Designing a minibinder against a Chitinophaga DUF4488 protein

The target is a DUF4488 domain-containing protein from Chitinophaga, possibly just one domain of it. Its binding site combines an exposed strand with loops rich in aromatic residues. All structures and outcomes here are computed, and none comes from a binding experiment.

Target sequence: MKGKTSNGFSEDEKAAGMVLYQTSDGSAVIVYQFSFILADGIAGAFPAMIKLTGMNMKRLFLGMTFFLSLVCSDIFAQQTKPARQLREGTHNFTLQWISWDKPGKVQIKKQQDGTFTVKGEQRGNDGDFVTIDGTLTVVTFAEMTFTGKIQTRYANINKGEVCDKTGTYHFLAKGARKYWRLQEMDNCEGNNVVDYVDIYF

Starting binder, 83 residues: MSEGFLIIIVKKDGTIIVLAFVDDDGEPNYVLLAVASMKREELKEVFNILKEVAKKTKDEELKKALLAIMQLLMDKAQEEEDD

Predicted starting complex, target first:
């Protein structure tokens, strides 16, 4: 192991299934790979006990919070809101894989036939990006149909290759959210990897 | 037989975050501990730390686990926005 890793992190310390990483913010990350067998009649191995406790609480908490939030928002939204219209101009535009703080931008312009053009991008480090270029048709404020091209690229997904969506797709705003989310979320990677592509109000 | 990763993050300020990802053959599994109580800023910090590890690692099974954890962090962050 004492080879010449001139810039080497000990991702190369692979003794006994343990690897150490250091990140640019000064954090150390220790990764240990483990195996265990659940034995009948015992509460299970330590990892199994942790799994059940964390998963049960998280799922129960998520379900309750989500349900309560949806009920309150829908009731108020249905009662008295004036019709809200799609604003022309610059909107924040994000692929959540890229950045949670540094959004991209799209320009939305109304056309004479009542549809809207939309064009923009978000770019991140390592050549990561999302782009959109096409036409939005407003069904309701919460629901838009998009026709055109959306491309996503994230270095750790789809072998770093571009995932292209060209066609007709749907953007929905749900509940109290302040964005429309692309509903055709599957990434070209497969394996239930999805892209959260959002246009903010 | 279950296999998995224990991921221990030691932040510069001394904070320790422990994540466990368990893969039951053919079925996705979940990160335990602390995620349910994390606020958006903590979720973002962990997300960015795992992003760097996924970029650096050559272990494809670890990379898949990191991406799965990062998706869970994104899902939890959405719940915080819905409040």
């Amino acid at each position: 192991m004492k080879g010449k890793t001139s810039n080497g992190f000990s991702e190369d310390e692979k003794a006994a299934g343990m690897v150490l990483y250091q990140t640019s913010d000064g954090s150390a990350v220790i990764v240990y790979q483990f195996s265990f067998i659940l034995a009948d009649g015992i509460a299970g191995a330590f990892p199994a006990m942790i799994k059940l406790t964390g998963m049960n609480m998280k799922r129960l908490f998520l379900g309750m919070t989500f349900f309560l939030s949806l009920v309150c928002s829908d009731i108020f939204a249905q009662q008295t809101k004036p019709a809200r219209q799609l604003r022309e101009g610059t909107h924040n535009f994000t692929l959540q894989w890229i950045s949670w703080d540094k959004p991209g931008k799209v320009q939305i312009k109304k056309q004479q036939d009542g549809t809207f053009t939309v064009k923009g991008e978000q770019r991140g480090n390592d050549g990561d990006f999302v782009t959109i270029d096409g036409t939005l048709t407003v069904v309701t404020f919460a629901e838009m149909t998009f026709t055109g091209k959306i491309q996503t690229r994230y270095a750790n997904i789809n072998k770093g290759e571009v995932c292209d969506k060209t066609g007709t797709y749907h953007f929905l705003a749900k509940g109290a959210r302040k964005y429309w989310r692309l509903q055709e979320m599957d990434n070209c990677e497969g394996n239930n990897v999805v892209d959260y592509v959002d246009i903010y109000f | 037989m279950s296999e998995g990763f224990l991921i221990i993050i030691v932040k510069k300020d001394g904070t320790i975050i422990v994540l466990a990802f368990v893969d039951d053959d053919g079925e996705p599994n979940y990160v335990l501990l602390a995620v349910a109580s994390m606020k958006r800023e903590e979720l973002k910090e962990v997300f960015n730390i795992l992003k760097e590890v996924a970029k650096k690692t050559k272990d494809e099974e670890l990379k898949k686990a990191l991406l799965a954890i990062m998706q869970l962090l994104m899902d939890k962050a959405q719940e915080e926005e819905d409040d």

The binder's first strand pairs with the target backbone from Ala28 to Phe34, while its second and third helices rest against target residues including Tyr21, Trp97 and Trp100. Each variant carries mutations in the binder and is compared with the parent, the best design so far.

Problem: Binder Asp24 lies in a loop with no steady target contact. What does p.Asp24Asn do?

Solution: Predicted binding is about the same, and the parent stays. The neutral amide only grazes target Leu38, so the charge here seems to matter little.

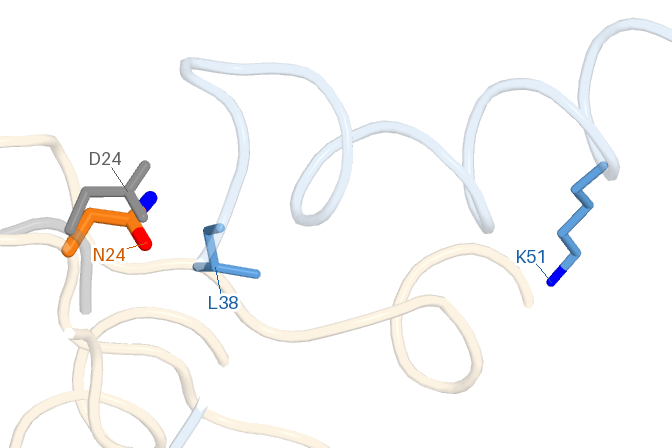
The p.Asp24Asn site with target Leu38 and Lys51; close-ups show the old side chain in gray, the new one in orange and target residues in blue. Dashes in these pictures mark polar contacts in a single prediction; the text counts only contacts that most of the models share.

Problem: Binder Glu79, in the third helix, has no lasting contact with the target. How does p.Glu79Asn fare?

Solution: No real change in binding is predicted, so the mutation is dropped. Asn79 finds no partner either. Elsewhere, binder Leu6 loses contact with target Phe34 at no apparent cost.

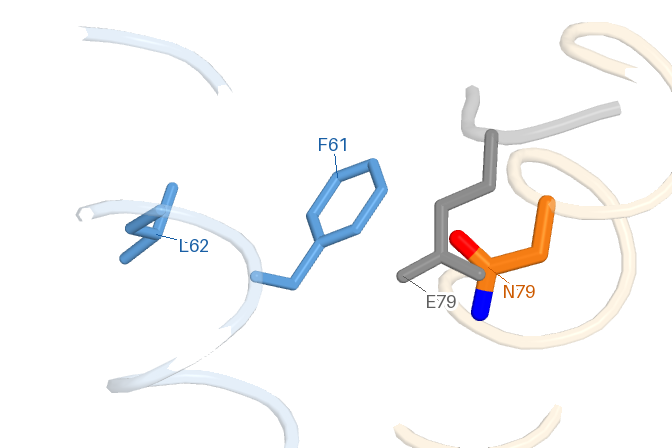
The p.Glu79Asn site with target Phe61 and Leu62.

Problem: Binder Met74, in the third helix, lies against target Gln96, Trp97, Trp100 and Tyr196. What follows from p.Met74His?

Solution: The variant is predicted to bind more weakly and is discarded. His74 keeps the other partners but loses Trp97, and binder Gln71 loses its hydrogen bond to the target Asn192 backbone. A flexible, nonpolar methionine probably fits among these aromatic rings better than a rigid, polar imidazole.

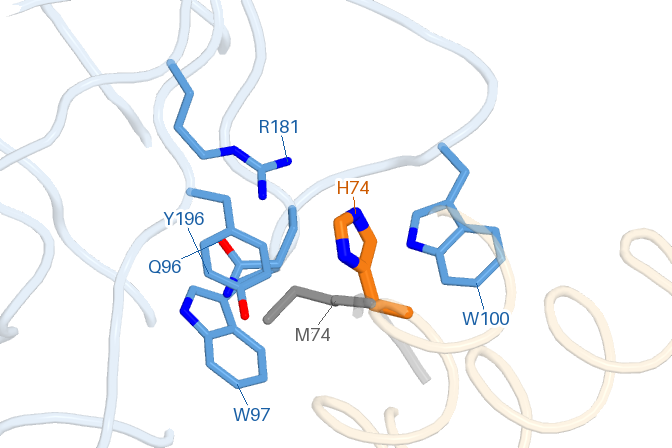
The p.Met74His site with target Gln96, Trp97, Trp100, Arg181 and Tyr196.

Problem: Binder Ala54, in the second helix, just brushes target Asn156. What is the effect of p.Ala54Thr?

Solution: Predicted binding holds level, and alanine stays. The larger threonine does rest against Asn156, but that contact apparently adds little.

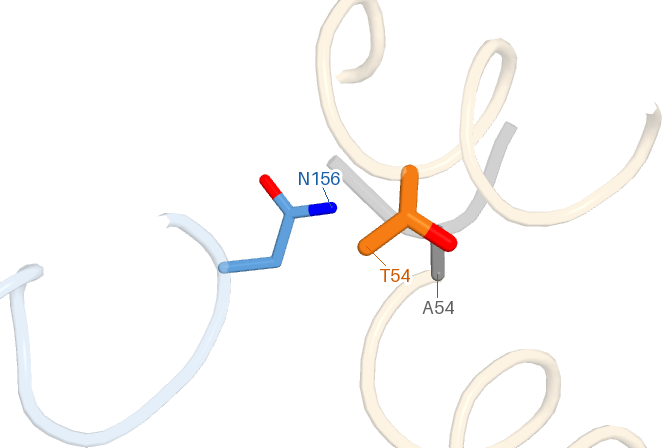
The p.Ala54Thr site with target Asn156.

Problem: Binder Leu32, in the first helix, makes glancing contact with target Ile50. How does p.Leu32Lys compare?

Solution: The variant is predicted to bind about as well as the parent, which is retained. Lys32 has no steady partner, suggesting that the leucine's contact was marginal.

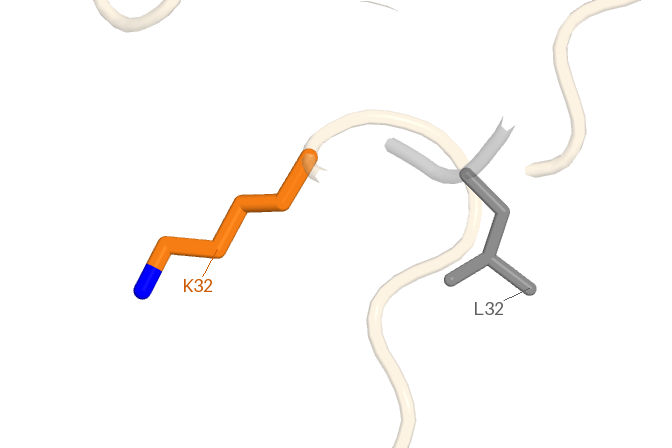
The p.Leu32Lys site, with the old binder laid onto the new pose and no target residue near enough to draw.

Problem: Binder Arg40, in the second helix, grazes target Trp100. What happens with p.Arg40Lys?

Solution: The prediction is essentially unchanged, and arginine stays. Lysine preserves both the positive charge and the faint contact, which likely explains the tie.

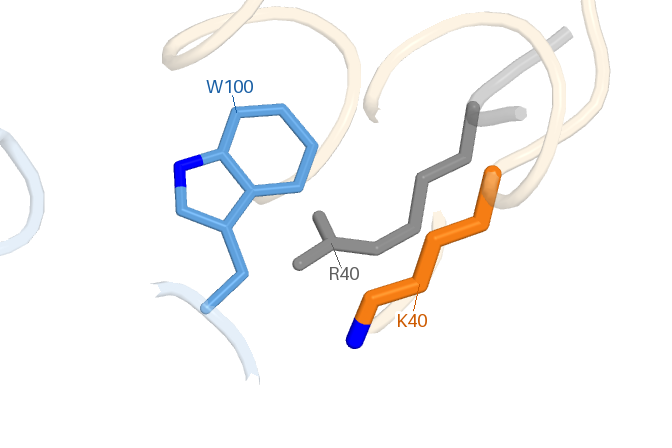
The p.Arg40Lys site with target Trp100.

Problem: Binder Val22, in the second strand, sits against target Phe34 and Phe36. What does p.Val22Ala do?

Solution: Binding is predicted to stay much the same, and the parent stands. Alanine no longer reaches either ring, so these hydrophobic contacts appear dispensable.

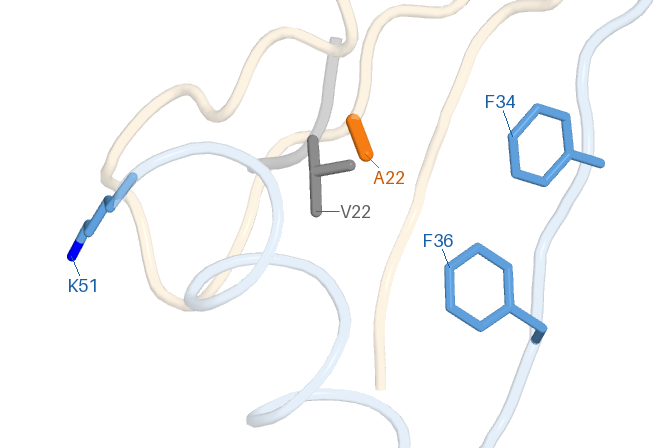
The p.Val22Ala site with target Phe34, Phe36 and Lys51.

Problem: Asp83, the binder's last residue, makes no steady target contact. How does p.Asp83Leu fare?

Solution: Predicted binding is again similar, and the mutation is left behind. Leucine finds no surface to settle on. The bond from binder Gln71 to target Asn192 disappears here too, so its loss alone is unlikely to explain the histidine result at position 74.

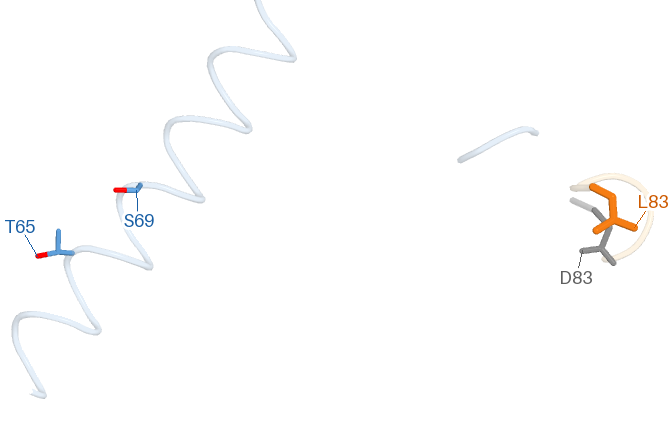
The p.Asp83Leu site with target Thr65 and Ser69.

Problem: Binder Ala20, in the second strand, has no lasting target contact. What follows from p.Ala20Pro?

Solution: This variant is predicted to bind more tightly and becomes the parent. Pro20 has no steady partner either, but the pose shifts. Binder Glu3 now meets target Ser35, and binder Lys51 gains a backbone hydrogen bond to target Asn156, while the Val22 contact with target Phe36 and the Gln71 bond to target Asn192 are lost. Proline restricts the backbone and may act through the binder's shape; the contacts alone do not explain the gain.

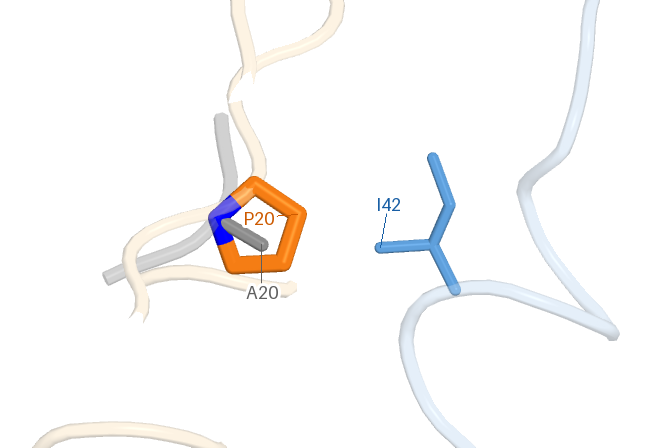
The p.Ala20Pro site with target Ile42.

Problem: Binder Phe47, in the second helix, lies against target Trp97 and Trp100. What is the effect of p.Phe47Val?

Solution: Weaker binding is predicted, so phenylalanine stays. Valine reaches Trp100 but not Trp97. Other contacts rearrange: binder Arg40 leaves target Trp100 and Lys51 loses its bond to target Asn156, while binder Asp75 gains a salt bridge to target Arg181. The likely cost is the missing ring, broad enough to span both tryptophans.

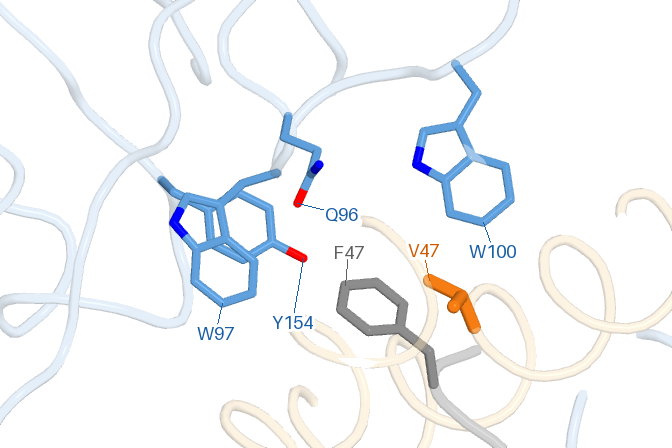
The p.Phe47Val site with target Gln96, Trp97, Trp100 and Tyr154.

Problem: Binder Leu6, in the first strand, touches target Tyr32 and shares a backbone hydrogen bond with it. How does p.Leu6Ile compare?

Solution: The two are predicted to bind about equally, and the parent is kept. Ile6 retains both interactions and adds target Phe34, while binder Ile8 loses contact with target Tyr32. Backbone pairing does not need a particular side chain, and isoleucine is similarly hydrophobic, which may explain the tolerance.

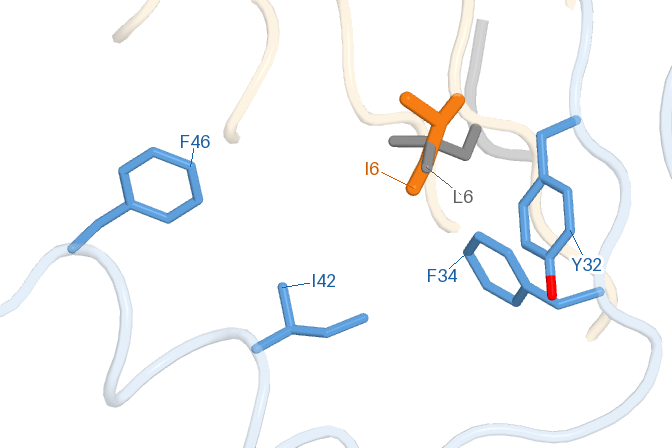
The p.Leu6Ile site with target Tyr32, Phe34, Ile42 and Phe46.

Problem: Binder Leu6 pairs with target Tyr32, and binder Leu62, in the third helix, rests on target Tyr21 and Val31. What happens with p.Leu6Phe/p.Leu62Gln?

Solution: The variant is predicted to bind more weakly, and neither mutation is kept. Phe6 preserves the Tyr32 interactions and reaches target Phe34, much as isoleucine did. Gln62 still touches Val31 but trades packing on Tyr21 for a hydrogen bond. A polar amide may suit that hydrophobic patch poorly, or the bulkier ring may disturb its neighbors; the two effects cannot be separated.

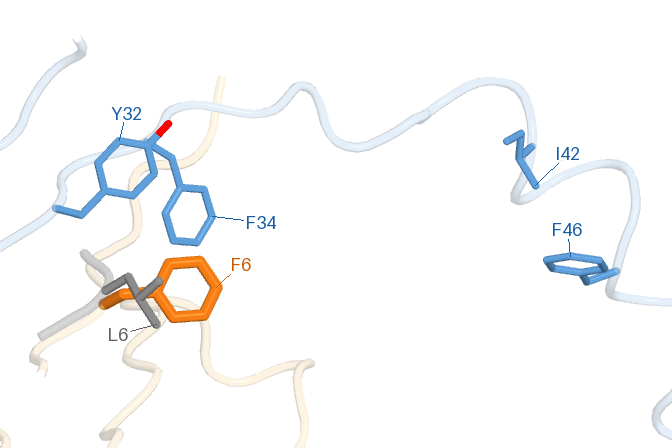
The p.Leu6Phe site with target Tyr32, Phe34, Ile42 and Phe46.

Problem: In the current parent, Gln78 of the third helix lies against target Gln96. What does p.Gln78Thr do?

Solution: Tighter binding is predicted, making this the new parent. Thr78 hydrogen-bonds to target Arg181. Binder Lys51 exchanges its bond to target Asn156 for one to the Trp97 backbone, binder Gln71 regains target Asn192, and binder Leu67 meets target Asn156. The short side chain may help the helix settle, since the hydrogen bond itself is not unique to threonine: glutamine also bonded to Arg181 in the starting design.

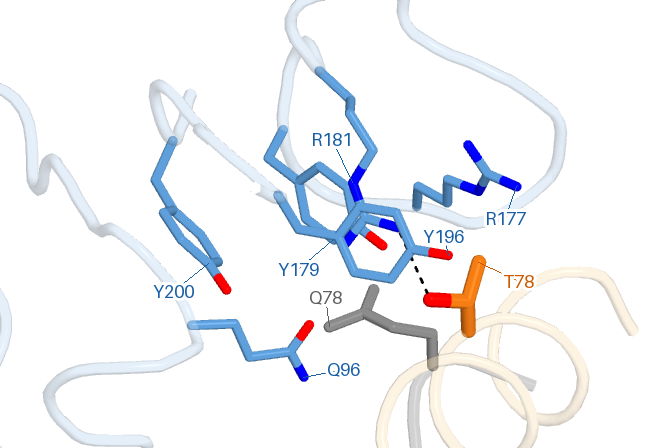
The p.Gln78Thr site with target Gln96, Arg177, Tyr179, Arg181, Tyr196 and Tyr200.

Problem: Binder Gly26, in a loop, has no steady partner, while binder Glu81, late in the third helix, touches and hydrogen-bonds to target Tyr179. How does p.Gly26Glu/p.Glu81Asp fare?

Solution: The pair is predicted to bind more tightly, and both mutations pass into the parent. Glu26 makes no steady target contact. Asp81 keeps the Tyr179 interactions, rests against target Arg177 and forms a backbone hydrogen bond with it. Binder Asp82 gains a backbone bond to target Ala176, though binder Met74 leaves target Trp100. The shorter acid may draw the helix end toward this loop, but neither mutation was tested alone, so neither can take the credit.

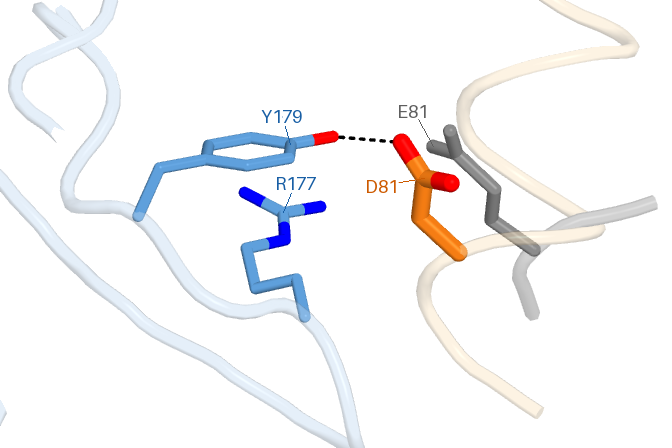
The p.Glu81Asp site with target Arg177 and Tyr179.

Problem: Binder Lys56, ending the second helix, lies on target Tyr21 and hydrogen-bonds to the target Gln22 backbone. What follows from p.Lys56Gln?

Solution: Predicted binding is about unchanged, and lysine stays. Glutamine makes the same contacts, suggesting that reach and a hydrogen-bond donor matter more here than charge.

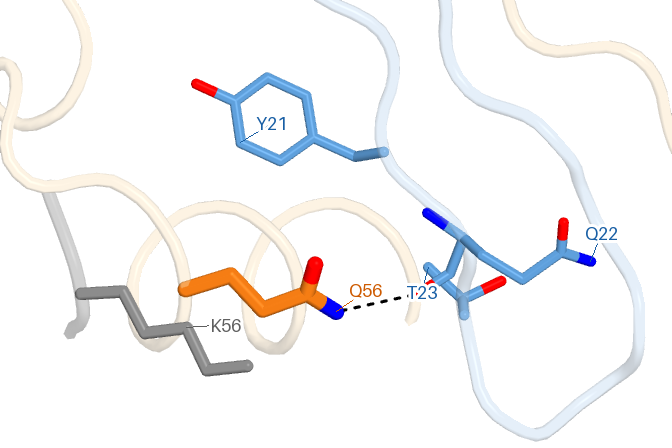
The p.Lys56Gln site with target Tyr21, Gln22 and Thr23.

The best design overall carries p.Ala20Pro/p.Gly26Glu/p.Gln78Thr/p.Glu81Asp. It is predicted to bind far more tightly than the starting binder, and its interface is modelled with confidence.

Final sequence: MSEGFLIIIVKKDGTIIVLPFVDDDEEPNYVLLAVASMKREELKEVFNILKEVAKKTKDEELKKALLAIMQLLMDKATEEDDD

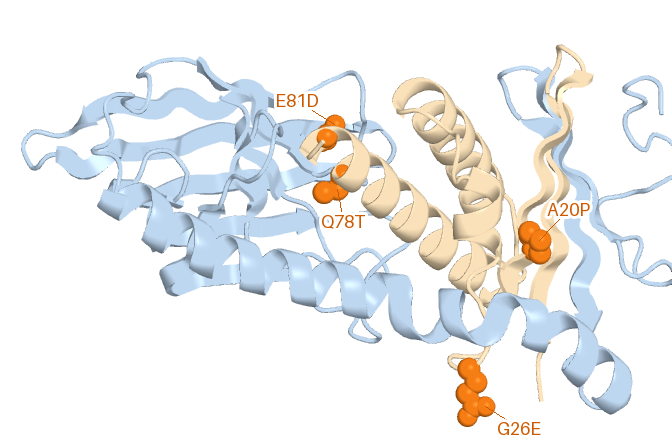
The whole final complex, with the target pale blue, the binder pale orange and side chains that differ from the start as orange spheres.

For this target, the predictions favor a binder strand that pairs through positions 4, 6, 8 and 10 with target Phe34, Tyr32, Ile30 and Ala28, with leucine or isoleucine at 6. They favor a large aromatic at binder 47 and a flexible, nonpolar side chain at 74, both reaching target Trp97; the variants that shrank the first or made the second polar lost that tryptophan and are predicted to bind more weakly. Leucine is the safer choice at 62, against target Tyr21 and Val31, and phenylalanine at 6 together with glutamine at 62 is best avoided.

Toward target Arg181, Tyr179 and Arg177, the predictions favor short polar side chains: threonine at binder 78 and aspartate at 81, the latter supported only alongside glutamate at 26. Proline at 20 is favored despite having no steady target contact. Position 56 accepts either long hydrogen-bond donor tried, and the substitutions at 22, 24, 32, 40, 54, 79 and 83 offer no predicted gain.